# A nanobody on the helical face of an acyl carrier protein

A methionine stood out from a helix of the target, an acyl carrier protein from Pseudonocardiaceae, its flexible, nonpolar side chain lying between an aspartate and a glutamate. The nanobody examined here covered this residue and the surface beside it. All structures and changes in binding described below were predictions of a computational model, not experimental observations.

Target sequence: MEDQVERIRAVISRVLGVEPERVGPDTSFLAELGADSMMLIELLANLEIEYDIEVDESELAHLVDLRSVLDVLARARQA

Starting nanobody: EVQLVESGGGLVQPGRSLTLSCAASGFVSSDDVMGWYRQAPGKQRELVAAINSRRAYYADSVKGRFTISRDNAKNSIYLQMNSLRPEDTALYYCALFAFSYYGTDPELDVYWGQGTQVTVSS

Predicted structure:
Amino acid sequence: MEDQVERIRAVISRVLGVEPERVGPDTSFLAELGADSMMLIELLANLEIEYDIEVDESELAHLVDLRSVLDVLARARQA
Amino acid sequence: EVQLVESGGGLVQPGRSLTLSCAASGFVSSDDVMGWYRQAPGKQRELVAAINSRRAYYADSVKGRFTISRDNAKNSIYLQMNSLRPEDTALYYCALFAFSYYGTDPELDVYWGQGTQVTVSS
């Protein structure tokens, strides 16, 4: 759903401190948006709260762009 | 390989304080992220606080009451928990996140302690 994607984009934008317009589906958080490893930990924690889910921390390495975040959330909801 | 040992848990009354400690054995880079998670029975595990060489992060539920700190010489982190509430009752886990970012294939090693129980009860 577009609302769900925009909700996730907003969380990413807030945690990384960037404008939502900069968060494209394939835009690298680390290479293009200036994220660091701690911001990825923060992002995961905020997503778990937002969706009331538990995501395996091994997925932190997969939080690299918006598309990958959507894939991680889809996997977590299948558990 | 890294091993994490937590200590400092216990039974305390509401409003009191505790300090948790986590010592890492083995090699730990100063750029690694260390943190505290907690899990109450029947609830999901949640991030409480994390720290790297530059700054600290806190969950909203503990801001202003908990403080994370790091002693690089001892490869240890600490969690000062003030104004404890019954809802802080949980098993508290230390975690270490070791990221490697080479090219487009980031790699992550995660290490967990065995946990230390904190019980806040009147």
């Amino acid at each position: 759903m577009e609302d769900q994607v925009e909700r996730i984009r907003a969380v990413i934008s807030r945690v990384l401190g960037v404008e939502p317009e900069r968060v494209g589906p394939d835009t690298s958080f680390l290479a293009e948006l200036g994220a660091d490893s701690m911001m990825l930990i923060e992002l995961l924690a905020n997503l778990e709260i937002e969706y009331d889910i538990e995501v395996d921390e091994s997925e932190l390495a997969h939080l690299v762009d918006l598309r990958s975040v959507l894939d991680v959330l889809a996997r977590a909801r299948q558990a | 390989e890294v091993q994490l040992v937590e200590s400092g848990g216990g039974l305390v009354q509401p409003g009191r304080s505790l300090t948790l400690s986590c010592a890492a054995s083995g090699f730990v880079s100063s750029d690694d992220v260390m943190g505290w998670y907690r899990q109450a029975p029947g609830k999901q595990r949640e991030l409480v606080a994390a720290i790297n060489s530059r700054r600290a992060y806190y969950a909203d539920s503990v801001k202003g009451r908990f403080t994370i700190s790091r002693d690089n010489a001892k490869n240890s982190i600490y969690l000062q928990m003030n104004s404890l509430r019954p809802e802080d009752t949980a098993l508290y886990y230390c975690a270490l996140f070791a990221f490697s970012y080479y090219g487009t294939d980031p790699e992550l090693d995660v290490y967990w302690g065995q946990g230390t129980q904190v019980t806040v009860s009147s």

Residues were numbered sequentially along each chain, not by an antibody scheme. The methionine, target M38, was met by binder V33 from CDR1 and by N52 and R55 from CDR2. The binder's CDR3 spread over target L30, I41, L60 and A61, while its framework reached target A45, I53, E54 and E57. Each mutant was made from, and compared with, the working design, meaning the best design up to that point.

## CDR3 and the surface around target L30 and A61

The L108V mutant, altered in CDR3, scored above the starting design. Leucine had rested against target L60, whereas valine only grazed E57, S58, L60 and A61, so the contacts did not explain the gain. A shorter, β-branched side chain may have let the loop settle more comfortably. The replacement was carried forward.

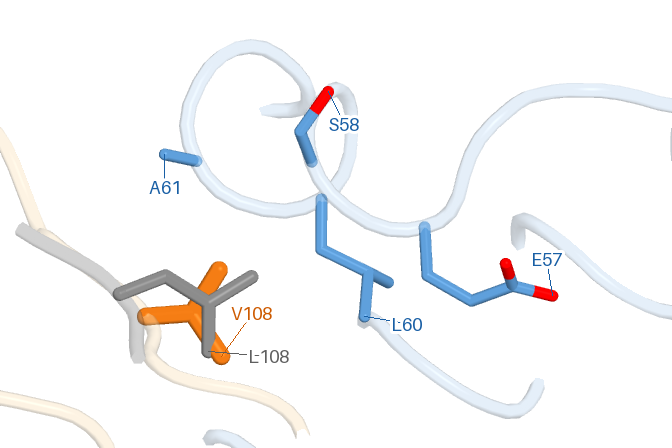
Binder L108V beside target E57, S58, L60 and A61, with the old side chain in gray, the new one in orange and target residues in blue. These views use one predicted model apiece and draw its polar contacts as dashes; only those that persist from model to model count as bonds in the text.

With Y101I+P106I, both in CDR3, computed binding went up. I101 lay against target L30, as the tyrosine had. Proline 106 had touched target L30, A61 and V64, and isoleucine kept A61 and V64. Aliphatic side chains plausibly suited this aliphatic patch, although neither replacement could be credited separately. Both joined the working design.

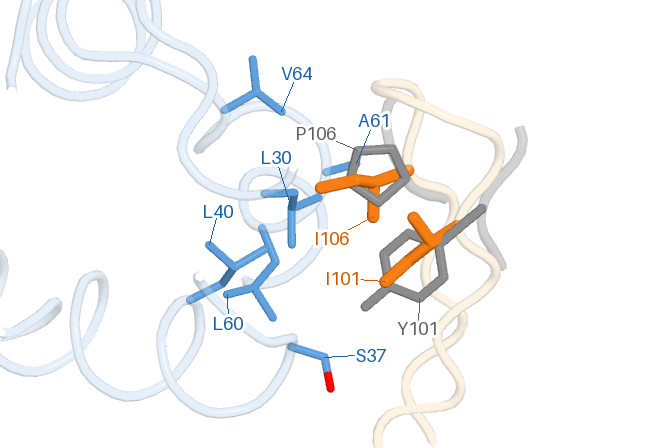
Binder Y101I+P106I among target L30, S37, L40, L60, A61 and V64.

The CDR3 pair I106S+V110K made the modelled interface deteriorate sharply. Serine 106 gave up the packing against target A61 and V64 for a hydrogen bond to the backbone of A61. Lysine 110 leaned on target E57, which valine had only brushed, but formed no salt bridge. A hydrogen bond made in competition with water may have been poor compensation for nonpolar burial, though the lysine could also have contributed. The pair was discarded.

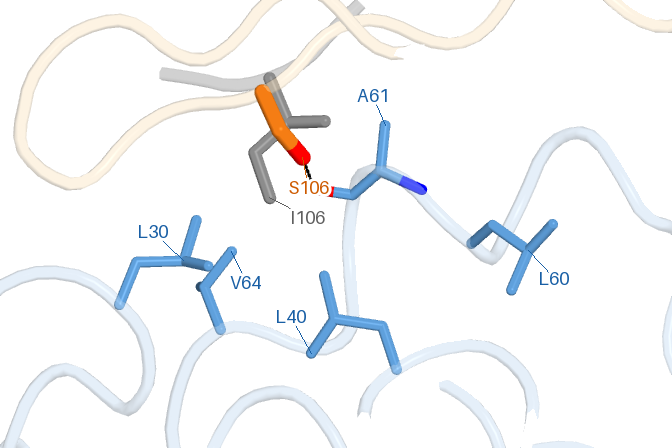
Binder I106S near target L30, L40, L60, A61 and V64.

## CDR2 at target M38

A50V, in CDR2, was expected to help. Alanine already touched target M38, and valine kept the same partner. Its additional methyl groups probably filled the space beside the methionine more completely, improving an existing fit. V50 became part of the working design.

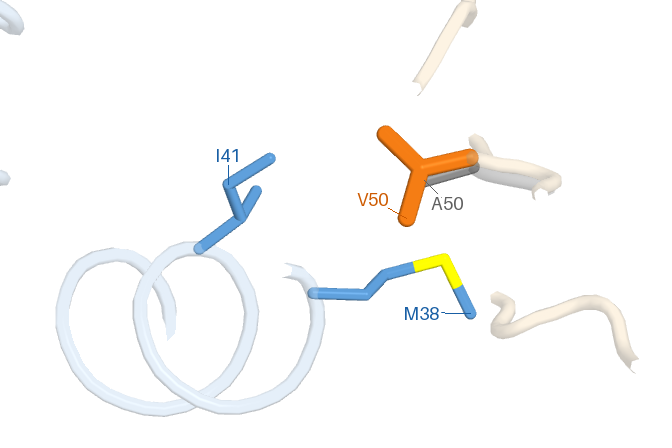
Binder A50V next to target M38 and I41.

Computed binding stayed about level with V50I+N52S. Isoleucine 50 reached target I41 as well as M38, while serine 52 retained only a trace of asparagine's contact with M38. In CDR3, binder V108 came to rest on target L60. Gains and losses might have cancelled, or each might have mattered little. The working design kept V50 and N52.

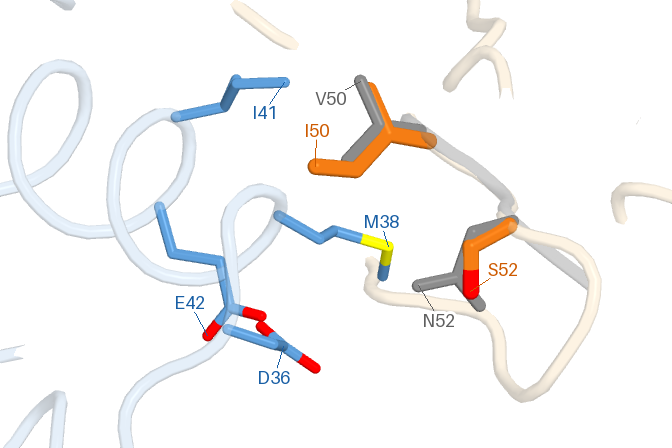
Binder V50I+N52S with target D36, M38, I41 and E42.

The I51T+R55K mutant scored below the working design. Binder position 51 made only glancing contact with target M38 in either form. Arginine 55 had lain along M38 while forming salt bridges to target D36 and E42; lysine preserved the contacts with M38 and D36 but lost E42. A broad guanidinium group can span separated carboxylates more readily than lysine's compact amine, which offered a likely explanation, although an effect of I51T on the loop could not be excluded. Neither replacement was kept.

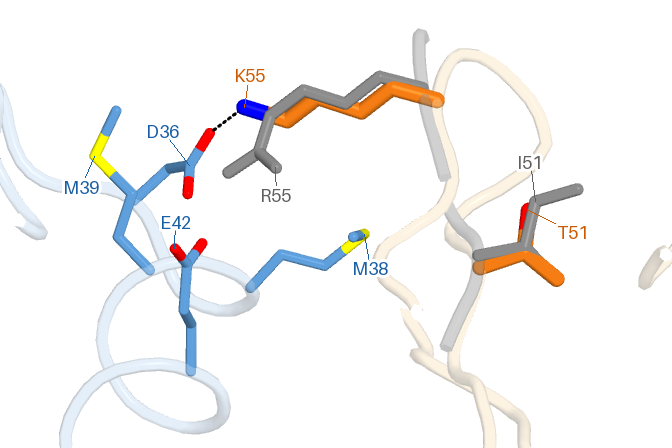
Binder I51T+R55K alongside target D36, M38, M39 and E42.

## The CDR3 loop and the target helix bearing E42

Y102D, in CDR3, left the modelled interface essentially unchanged. Neither tyrosine nor aspartate made a lasting contact with the target, which was presumably why so large a change in size and charge was tolerated. Y102 stayed.

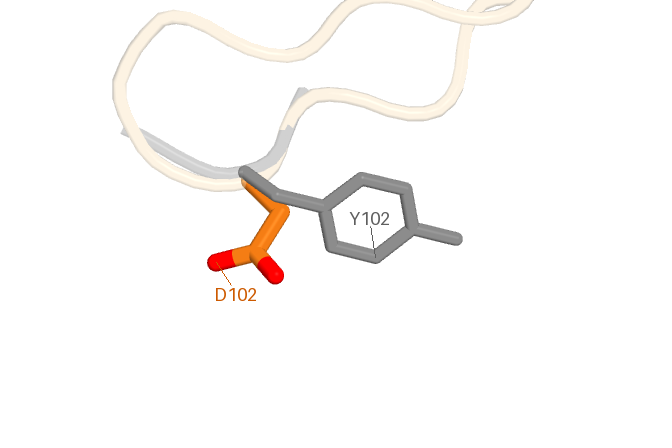
Binder Y102D, with no target residue near enough to be drawn.

Made alone, the CDR2 replacement V50I scored about the same as the working design. Isoleucine again added target I41 to the contact with M38. Valine apparently supplied all the useful bulk at this position, and it was retained. Comparison with the earlier double mutant also suggested that N52S had cost little.

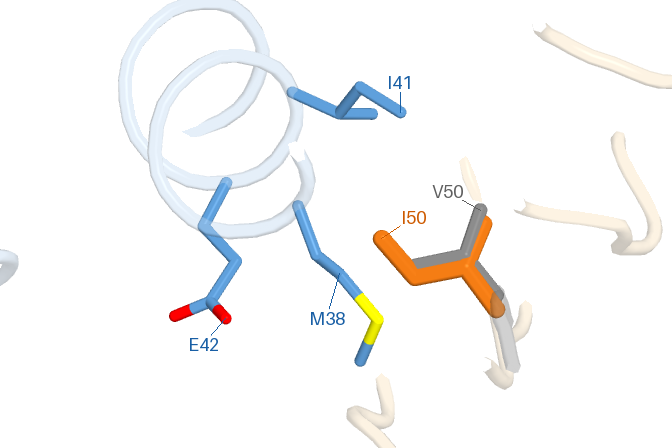
Binder V50I beside target M38, I41 and E42.

Computed binding went down with Y57R in CDR2. Tyrosine had rested on target E42 and formed a hydrogen bond to N46. Arginine stayed against E42 and made a salt bridge with it, but the bond to N46 disappeared, as did the bridge from binder R55 to E42. The arginines seemed to compete for the same carboxylate, so that the new ion pair merely displaced an existing one. The tyrosine was kept.

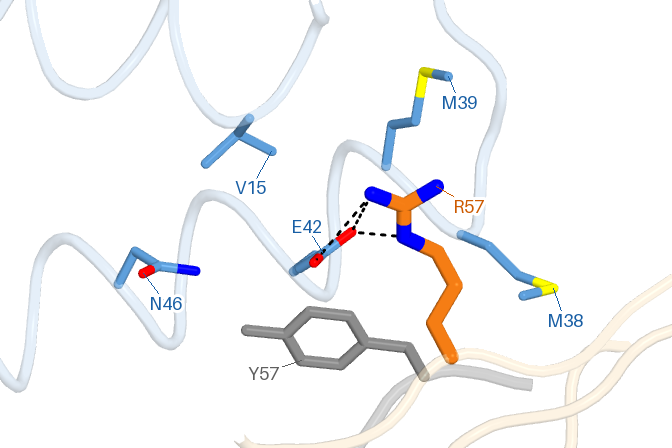
Binder Y57R near target M38, M39, E42 and N46.

R55A+I106L, spanning CDR2 and CDR3, was expected to hurt. Alanine 55 lost the salt bridges to target D36 and E42 and scarcely reached M38. Leucine 106 met target L30, L40 and A61, where isoleucine in this comparison met L30, A61 and V64, and binder V108 gained contact with A61. Because position 106 remained nonpolar and well packed, removal of the arginine was the likelier cause. This agreed with the R55K mutant, though neither isolated position 55. The pair was set aside.

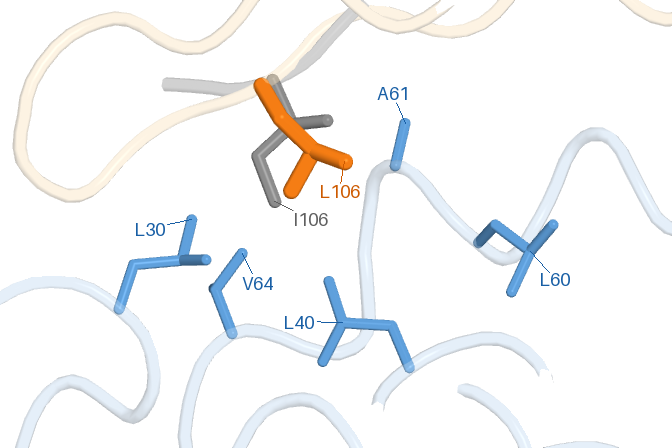
Binder I106L among target L30, L40, L60, A61 and V64.

## Along CDR3

D109N was expected neither to help nor to hurt. Neither the aspartate nor the asparagine engaged the target steadily. Removing a negative charge might seem favorable against an acidic protein, but this one was probably too far from the target's surface to matter. The working design was unchanged.

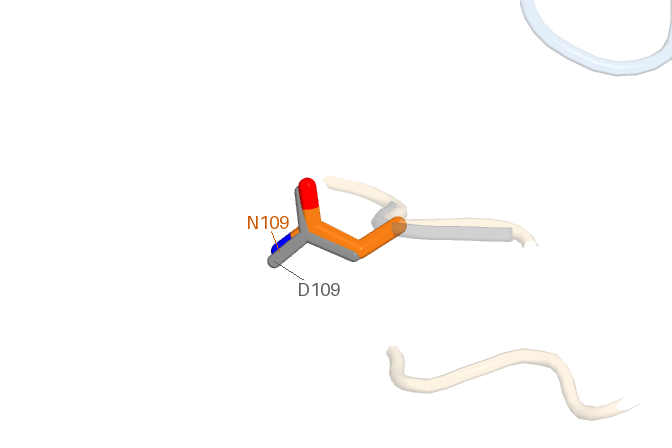
Binder D109N, with no target residue within drawing distance.

The T104P mutant scored on a par with the working design. Threonine had made no persistent contact, and proline only skimmed target S28, L30, A31 and V64, while binder I106 lost its packing against V64. These light touches may have offset that loss, or both effects may have been small. T104 was retained.

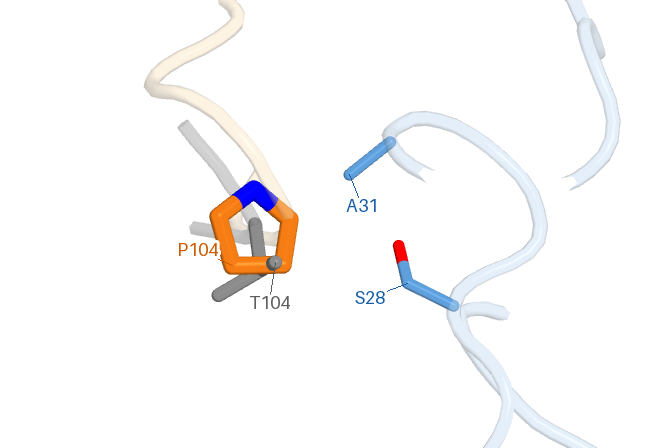
Binder T104P near target S28 and A31.

With F97K, computed binding went down steeply. The phenyl ring, at the base of CDR3, had lain against target I41, E57 and L60. Lysine instead formed a salt bridge with target E42, the nanobody shifted on the target, and binder F99 lost contact with L60. The ring appeared to anchor the binding orientation, a role that a flexible charged chain could not fill even after finding an acidic partner. F97 remained in the working design.

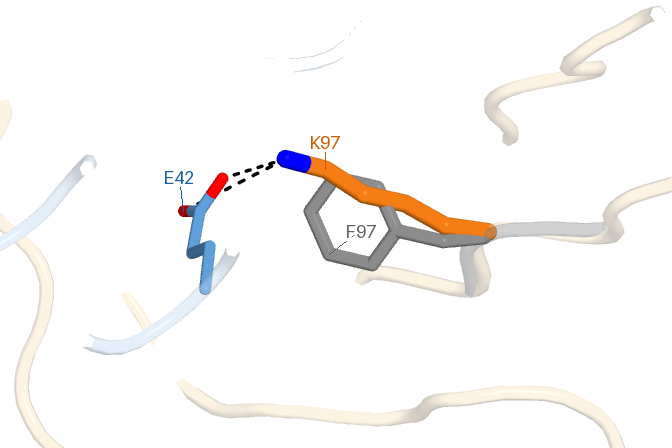
Binder F97K and target E42, with the earlier binder laid onto the new pose.

V108D scored far below the working design. Valine had only lightly touched target E57, L60 and A61, yet the aspartate mutant could not be placed on the target with any confidence, so its contacts were unknown. A carboxylate here would plausibly have been repelled by E57 and poorly hydrated beside L60 and A61. The valine was kept.

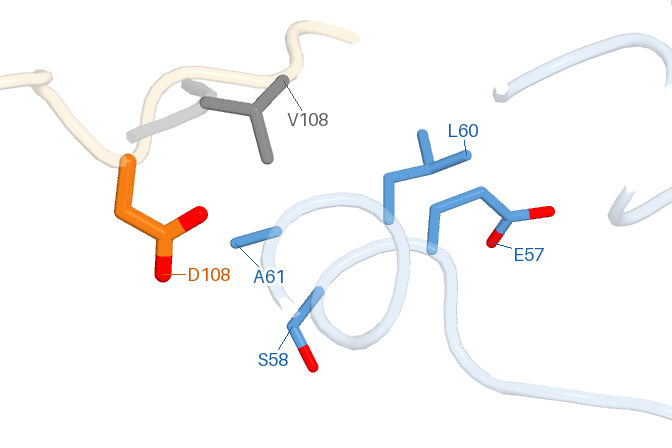
Binder V108D laid onto the earlier design's pose, beside target E57, S58, L60 and A61.

## CDR1 and the middle of CDR3

The modelled interface deteriorated greatly with V33Y in CDR1. Valine had fitted against target M38 and I41, and tyrosine touched these and S37 as well, so lost contacts could not account for the result. The larger ring may have crowded the helix or buried its hydroxyl without a partner. The replacement was not adopted.

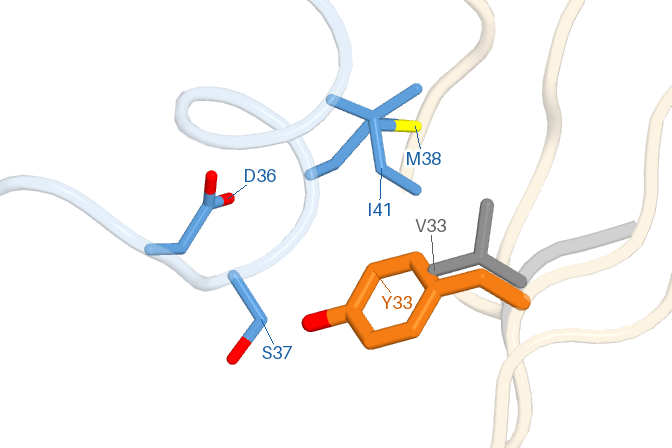
Binder V33Y with target D36, S37, M38 and I41.

D105G, in CDR3, made no appreciable difference to computed binding. Neither residue held a stable contact with the target, and the loop apparently tolerated both the loss of charge and the flexibility of glycine. D105 stayed in place.

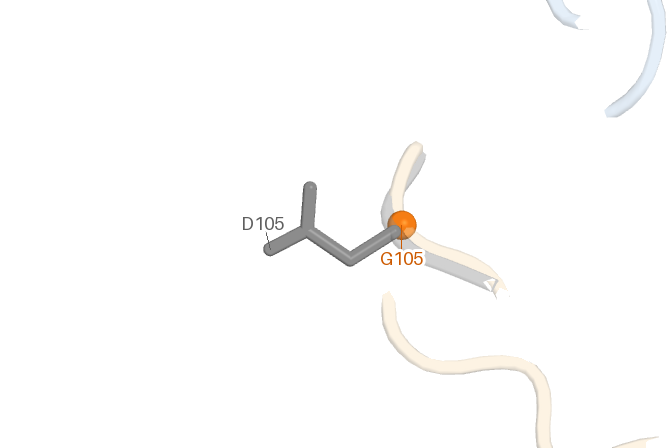
Binder D105G, with no target residue close enough to appear.

## The interface as a whole

The best design carried A50V+Y101I+P106I+L108V. It scored far above the starting nanobody, and its interface was predicted with confidence.

Final nanobody: EVQLVESGGGLVQPGRSLTLSCAASGFVSSDDVMGWYRQAPGKQRELVAVINSRRAYYADSVKGRFTISRDNAKNSIYLQMNSLRPEDTALYYCALFAFSIYGTDIEVDVYWGQGTQVTVSS

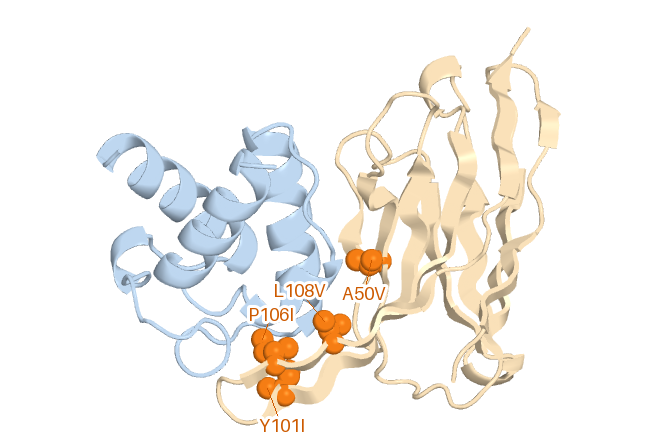
The final complex, with the target in pale blue, the binder in pale orange and the side chains that differ from the start as orange spheres.

The predictions favored a closely fitted nonpolar core. Around target M38 and I41, this meant compact branched side chains on the binder: valine at 33, and valine or isoleucine at 50. Across target I41 and L60 it meant the aromatic ring of F97, accompanied by F99, which was never varied. Isoleucines at binder 101 and 106, favored as a pair, covered target L30, A61 and V64, and valine was preferred at 108.

Around that core, the predictions favored specific polar partners: binder R55 spanning target D36 and E42, and binder Y57 bonded to target N46. Framework residues Q44, R45, L47 and W112 completed the modelled interface, with R45 paired to target E54 and E57, but their importance went untested. Replacements at binder 102, 104, 105 and 109, which had little or no contact with the target, made little difference.

The changes to avoid, by these predictions, were a charge at binder 97 or 108, a bulky ring at 33 and a competing arginine at 57. On the less direct evidence of double mutants, so were serine at 106, lysine at 110 and the loss of arginine at 55. No mutant that gained a salt bridge or hydrogen bond at the expense of established contacts was predicted to bind better.